Mutating a minibinder against L-threonylcarbamoyladenylate synthase

Our target was L-threonylcarbamoyladenylate synthase from Gammaproteobacteria, or possibly one domain of it: MKTLIEAKSPSTAAGWIKHEKVIAYPTEGVWGLGSLNKKHLIEELNKIKGRDKEKKYILLFQSIEHAFHRLDISHKFKDKINKLSKSFTTIIVPTHDETVAIRIPKYKVLIDLLDNVGSEIISTSANISGQPACKNISEVKKVFSNKIFGILALPLGGEKGPSRIFDVKNNSYVR

Our starting point was a minibinder of 72 residues: MRKATMESLRRRAAQGVPYESGVEEEIAALSGEERAKALRSVRIILAYVEDGELTPHEREFMRRALADLEAR

Here is the predicted structure of the unmutated complex.
Amino acid sequence: MKTLIEAKSPSTAAGWIKHEKVIAYPTEGVWGLGSLNKKHLIEELNKIKGRDKEKKYILLFQSIEHAFHRLDISHKFKDKINKLSKSFTTIIVPTHDETVAIRIPKYKVLIDLLDNVGSEIISTSANISGQPACKNISEVKKVFSNKIFGILALPLGGEKGPSRIFDVKNNSYVR
Amino acid sequence: MRKATMESLRRRAAQGVPYESGVEEEIAALSGEERAKALRSVRIILAYVEDGELTPHEREFMRRALADLEAR
Repeated sequence: MKTLIEAKSPSTAAGWIKHEKVIAYPTEGVWGLGSLNKKHLIEELNKIKGRDKEKKYILLFQSIEHAFHRLDISHKFKDKINKLSKSFTTIIVPTHDETVAIRIPKYKVLIDLLDNVGSEIISTSANISGQPACKNISEVKKVFSNKIFGILALPLGGEKGPSRIFDVKNNSYVR
Repeated sequence: MRKATMESLRRRAAQGVPYESGVEEEIAALSGEERAKALRSVRIILAYVEDGELTPHEREFMRRALADLEAR
């Protein structure tokens, strides 16, 4: 049985991400999978998860300032988006013709990971399509052994589940 | 369909109410801004709500709603 490579340092895990690896990491409430925001890595994630065409990944940014510099968001929404970003909320931001979802983590492990990567990452829950997200390191290893490069083997950040989702254009929570 | 109506449809889907219970007709009655809001909401649910948070029935219910919302 092949064992996932483990790290207990966000710096080490960020090094894997910067070398274009798909890895698992703890989020506030569930285990996540992610990589650099590149087309071929998105395709790799799709294959790993068995994803439906309708599914999209969220962008994790270390700060709202990084998100605003990276994304072309209308100034009129920035105050509202900034306020939402301080809660455990995924924000569907108003952009041109595309749906773009962002989240600024509150969990220091994720912030440190992102700071060491130096850019946003694409992120999704650690699950095979149609199944619940992994709750612990043992489940991640069971499900994703031989499918991903490694795991940042640190605890979850204390939330009970996934974030809320707010749609800025419709001015309402999706969930 | 209004935002409150989408919450009602999602609740019915979670309770196992069959899609054939009149949902197609409710969607067909939507027009203009309310139809656009419903379509956007269903797309966002299918794109970003985790698979483990929806039962197979709920997921299929939303896929059918999407198809009916796009059928125009």

The site was made mostly of strands and loops. The binder's third helix lay against the target's nonpolar Ile92, Ala101 and Val174, with Asp167, Lys169 and Asn170 alongside. The end of that helix and the following loop met the target's Lys55, Lys56, Ser129 and Arg175. Every structure here, and every verdict on binding, was computed rather than measured.

We began with A38L, at a position in the third helix where alanine had no lasting contact with the target. Owing to this mutation, the complex was predicted to strengthen. Leucine made no lasting contact either, and the binder's Lys3 left the target's Ser172, so the contacts did not explain the gain. A38L was carried forward.

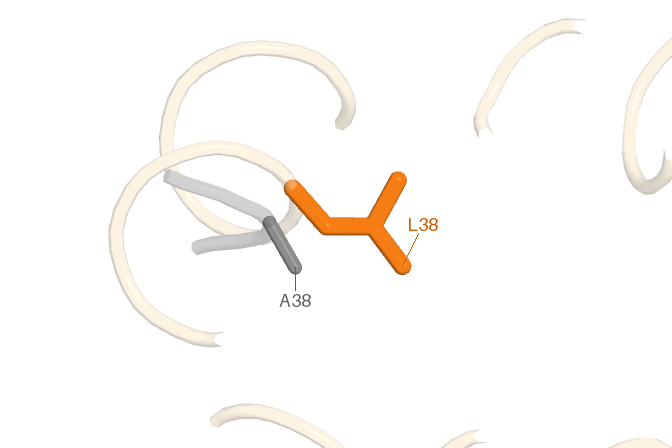
A38L is shown with the old side chain gray and the new one orange; target residues, blue in other close-ups, are too distant to appear. The close-ups each come from a single predicted structure, whose polar contacts are dashed; the text goes by what most predictions agree on, which may be fewer bonds.

Next came A47M+A71R. The binder's Ala47 rested against the target's Lys56, their backbones sharing a hydrogen bond, while Ala71 had no regular partner on the target. The modelled complex with both mutations was likely tighter than with the best design so far. Met47 kept the same contacts and Arg71 gained none. Methionine may have covered more of the lysine, but neither mutation was tested alone. Both were kept.

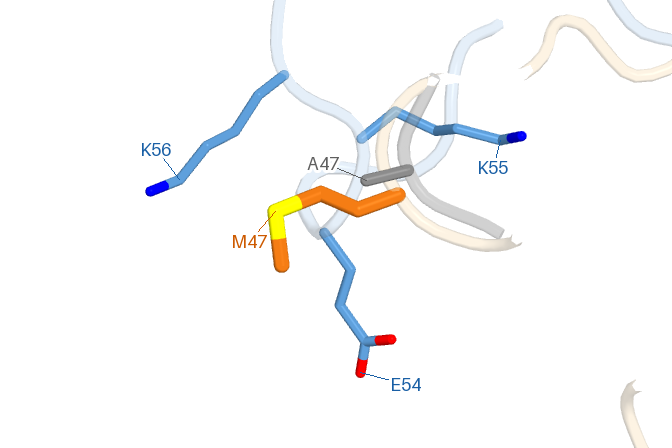
A47M is shown beside the target's Glu54, Lys55 and Lys56.

S41R replaced a serine in the third helix that was hydrogen-bonded to the target's Asn170. Predicted binding deteriorated sharply versus the best design so far. Arginine leaned on Asn170 without that bond, and the binder's Lys37 lost its own hold on the asparagine. A long side chain probably fitted poorly here, and it was dropped.

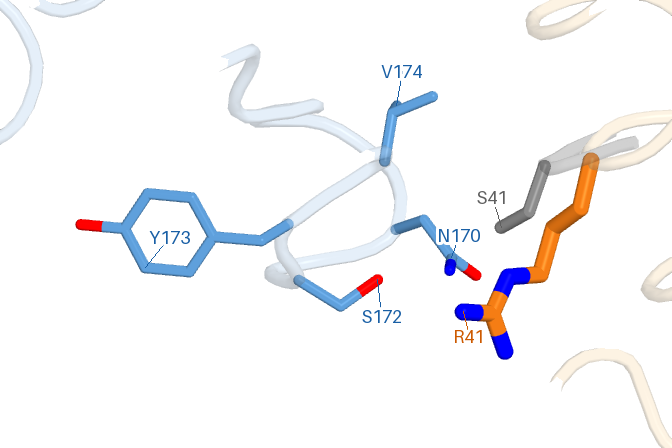
S41R is shown with the target's Asn170, Ser172, Tyr173 and Val174.

D51S took us into the binder's loop, where Asp51 formed a salt bridge with the target's Lys55, hydrogen-bonded to Ser129 and touched Gly130. The outcome was a predicted loss of binding. Serine bonded to Ser129 and the backbone of Gly130, but these neutral bonds apparently could not replace the charge pair. Aspartate stayed.

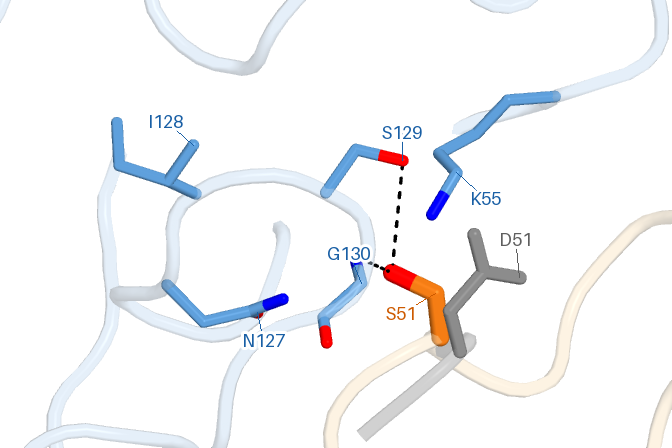
D51S is shown near the target's Lys55, Ser129 and Gly130.

I44E+E50K changed both helix and loop. The binder's Ile44 sat against the target's Ile92, Asp167 and Val174, while Glu50 formed salt bridges with the target's Lys49 and Arg51 and a hydrogen bond with Thr124. With this pair, the complex was predicted to weaken greatly. The binder could not be placed reliably, leaving no new contacts to read. Each mutation would have brought like charges together, a plausible cause, and neither was kept.

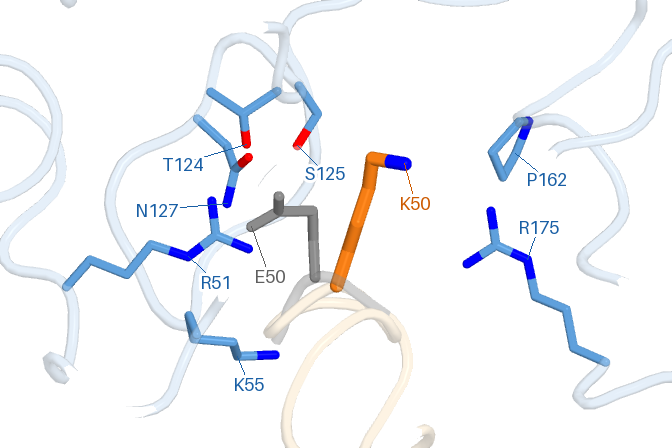
E50K is shown with target residues including Arg51, Lys55 and Thr124.

K37M+I44R altered the same isoleucine along with the binder's Lys37, which lay against the target's Asn170 and bonded to it through its backbone. The resulting complex was likely far looser, by computation, than with the best design so far. Met37 kept only the backbone bond. Arg44 formed a salt bridge with the target's Asp167, but the binder's Arg40 lost its own. The two arginines may have competed for one partner, though Met37 could share the blame.

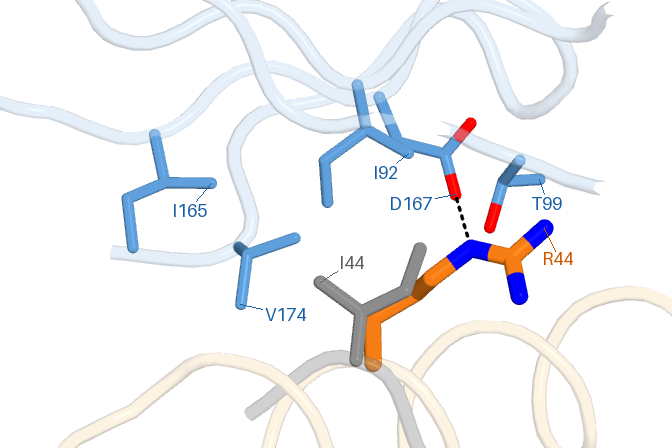
I44R is shown among the target's Ile92, Asp167 and Val174.

S41I returned to the serine that bonded to the target's Asn170. Computed binding fell steeply versus the best design so far. Isoleucine only grazed the target's Asn170 and Val174. Without a hydroxyl it could not make the hydrogen bond, and it seemed to offer little packing in exchange.

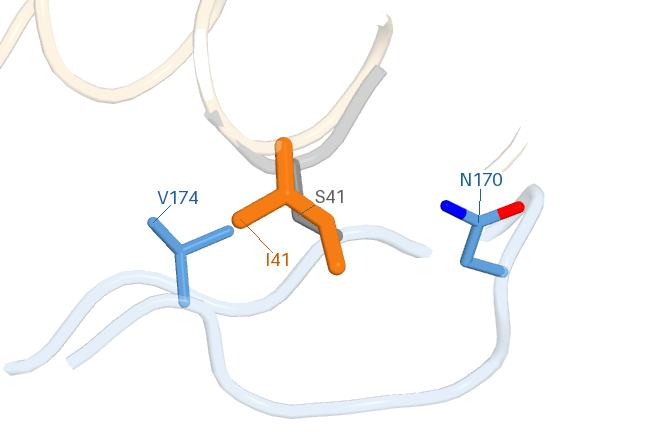
S41I is shown next to the target's Asn170 and Val174.

R10Y+R40L replaced two binder arginines. Arg10, in the first helix, rested on the target's Arg175. Arg40, in the third, paired with the target's Asp167, hydrogen-bonded to Thr99 and lay against the similarly charged Lys169. The outcome was a large loss of predicted binding. Tyr10 still rested on Arg175, but Leu40 merely brushed Asp167 and Asn170. Losing the salt bridge was the likelier cause, although this design could not separate the two mutations.

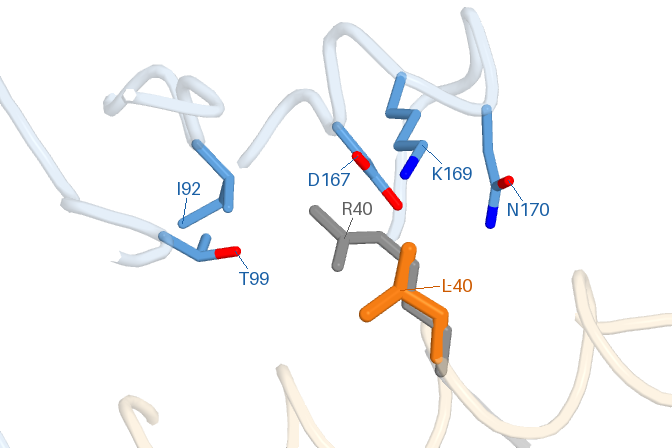
R40L is shown with the target's Thr99, Asp167, Lys169 and Asn170.

M47L exchanged the methionine lying on the target's Lys56. With this mutation, the complex was predicted to hold about as well as before. Leucine preserved both the packing and the backbone hydrogen bond, which needs no particular side chain. Either nonpolar residue seemed to serve, and Met47 remained.

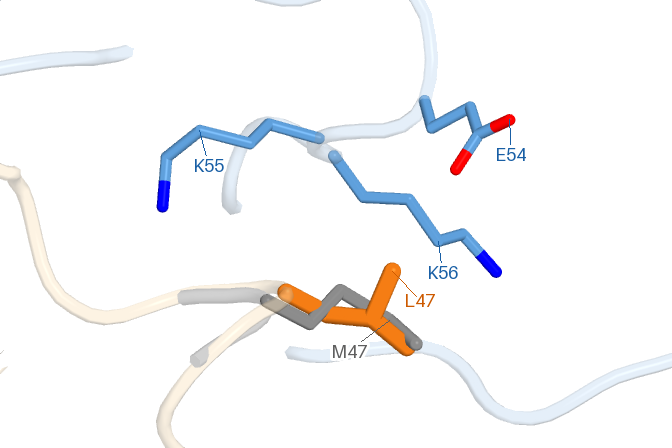
M47L is shown beside the target's Glu54, Lys55 and Lys56.

S41L+Y48F involved the serine bonded to the target's Asn170 and a tyrosine at the end of the third helix, nestled against the target's Lys56, Ile92 and Ala101. The modelled complex was likely much looser than with the best design so far. Phe48 kept those partners, whereas Leu41 lost the hydrogen bond and made only glancing contacts. Given the earlier serine replacements, Leu41 was the main suspect.

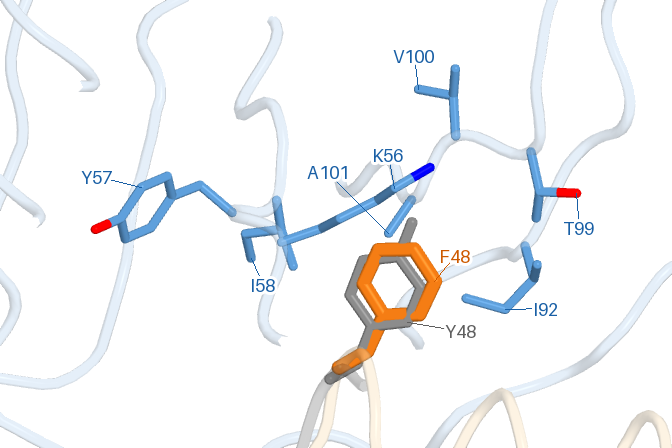
Y48F is shown among the target's Lys56, Ile58, Ile92 and Ala101.

V49K changed the binder's loop valine, whose backbone hydrogen-bonded to the target's Lys55. Expected binding deteriorated severely versus the best design so far. No trustworthy arrangement of the complex emerged, so any explanation is tentative, but a positive charge near the target's Arg175 may have been unwelcome.

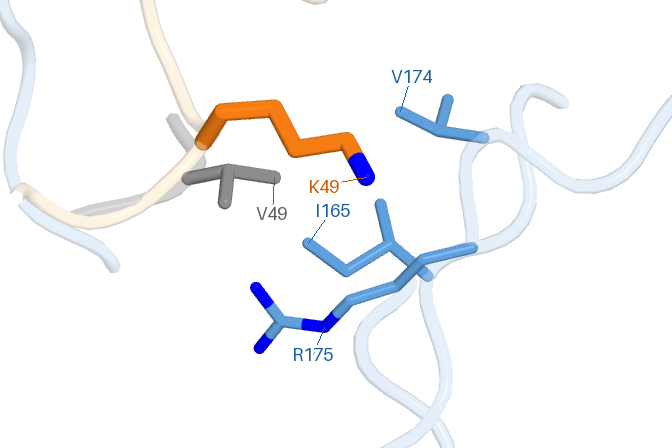
V49K is shown with the target's Ile165, Val174 and Arg175.

I44M+V49Q revisited that valine and the isoleucine lying on the target's Ile92, Asp167 and Val174. The result was a large drop in computed binding. Met44 no longer touched Asp167, while Gln49 kept the backbone bond and reached the target's Arg175. Compact, branched side chains may have fitted better than these flexible ones, but the modest contact changes did not account for so large a loss.

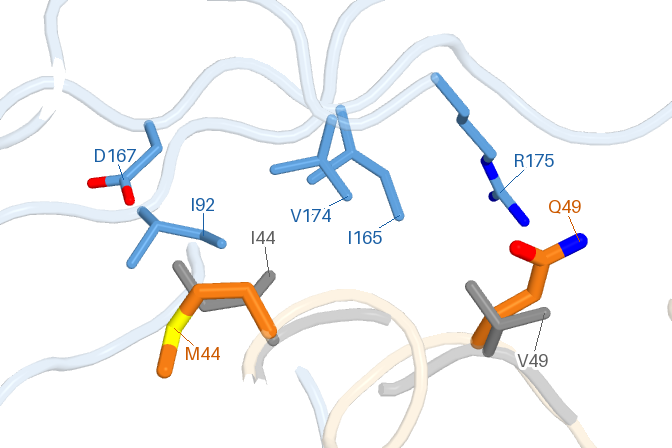
I44M+V49Q is shown with the target's Ile92, Asp167, Val174 and Arg175.

I45Y changed a residue of the third helix that touched the target's Val174. Owing to this mutation, the modelled complex strengthened. Tyrosine stayed on Val174, and the binder's Arg10 now pressed against that valine and bonded to its backbone. The binder's Arg40 also reached the target's Asn170, though Asp51 lost its bond to the target's Ser129. The ring may have helped its neighbours settle around Val174. This became the best design so far.

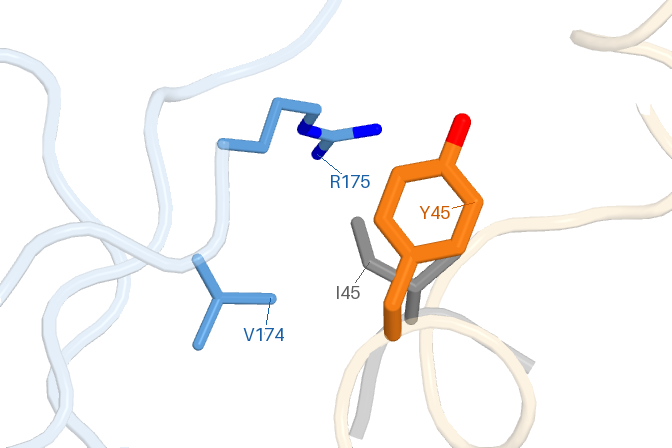
I45Y is shown beside the target's Val174 and Arg175.

R40E reversed the charge of the arginine that paired with the target's Asp167 and touched Lys169 and Asn170. The complex bearing it was predicted to be far looser than with the best design so far. Glutamate did form a salt bridge with Lys169 and a hydrogen bond with Asn170, but the bridge to Asp167 vanished, as did the bond from the binder's Lys37 backbone to Asn170. Asp167 appeared to be the more valuable partner.

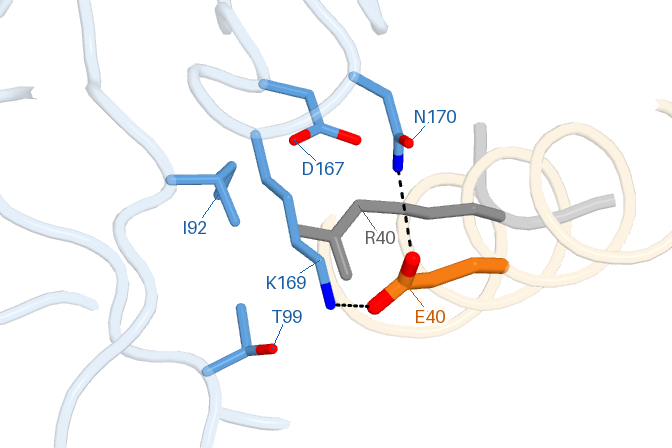
R40E is shown with the target's Asp167, Lys169 and Asn170.

I44F+Y45W enlarged two neighbours, the first touching the target's Ile92, Asp167 and Val174, the second Val174 alone. The outcome was a loss of predicted binding. Trp45 stayed on Val174, but Phe44 traded it for the target's Thr99, and the binder's Met6 left it too. The added bulk may have disturbed the packing around that valine. Neither mutation was kept.

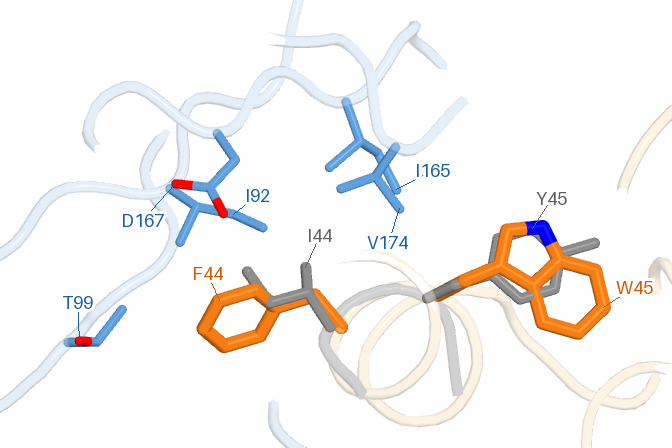
I44F+Y45W is shown with the target's Ile92, Thr99, Asp167 and Val174.

S41Q put a longer polar side chain in place of the serine bonded to the target's Asn170. Predicted binding worsened greatly versus the best design so far. Glutamine bonded to the target's Ser172 instead, and the binder's Met6 and Arg10 both lost hold of the target's Val174. Polarity alone seemed insufficient, and serine's small size probably mattered too.

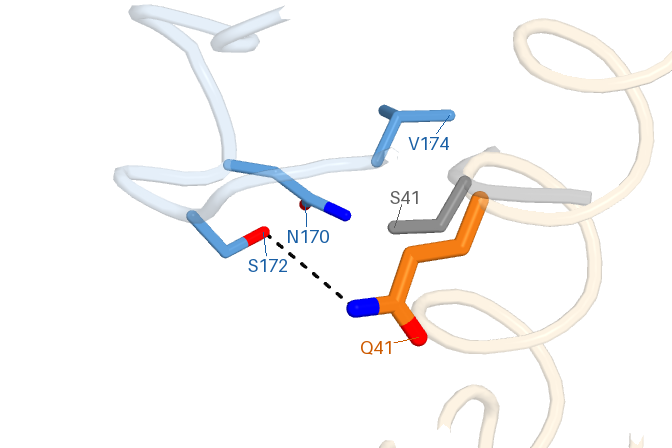
S41Q is shown near the target's Asn170, Ser172 and Val174.

The best design overall carried A38L+I45Y+A47M+A71R and was predicted to bind far better than the start: MRKATMESLRRRAAQGVPYESGVEEEIAALSGEERAKLLRSVRIYLMYVEDGELTPHEREFMRRALADLERR

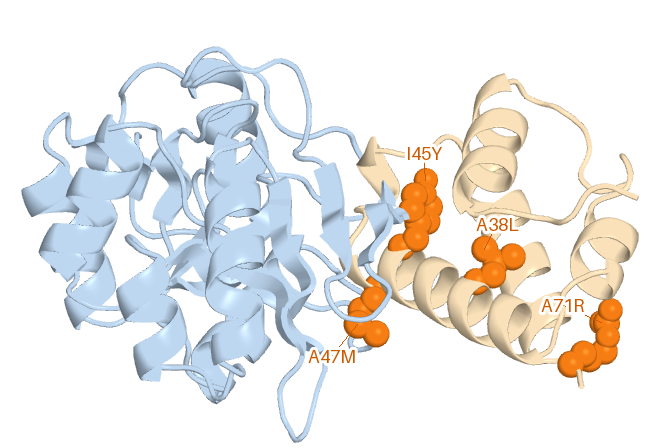
The final complex is shown with the target pale blue, the binder pale orange and the side chains that differ from the start as orange spheres.

So what did this target want? Along the binder's third helix, the predictions favored a positive Arg40 for the target's Asp167 and a small, hydrogen-bonding Ser41 for its Asn170. They favored an aromatic Tyr45 on the target's Val174, with the binder's Met6 and Arg10 alongside, and methionine or leucine at position 47 over the target's Lys56. The binder's Ile44 and Tyr48 covered the nonpolar patch around the target's Ile92, though neither was mutated alone. In the loop, the favored design kept Val49 and three acids: Glu50 for the target's Lys49 and Arg51, Asp51 for its Lys55, and Glu53 for its Arg175.

The predictions argued against enlarging the binder's Ser41, removing the charge pairs at Arg40 or Asp51, and putting lysine in place of Val49. With less certainty, because those mutations came in pairs, they also argued against reversing the charge of Glu50 or giving position 44 a charged, longer or bulkier side chain.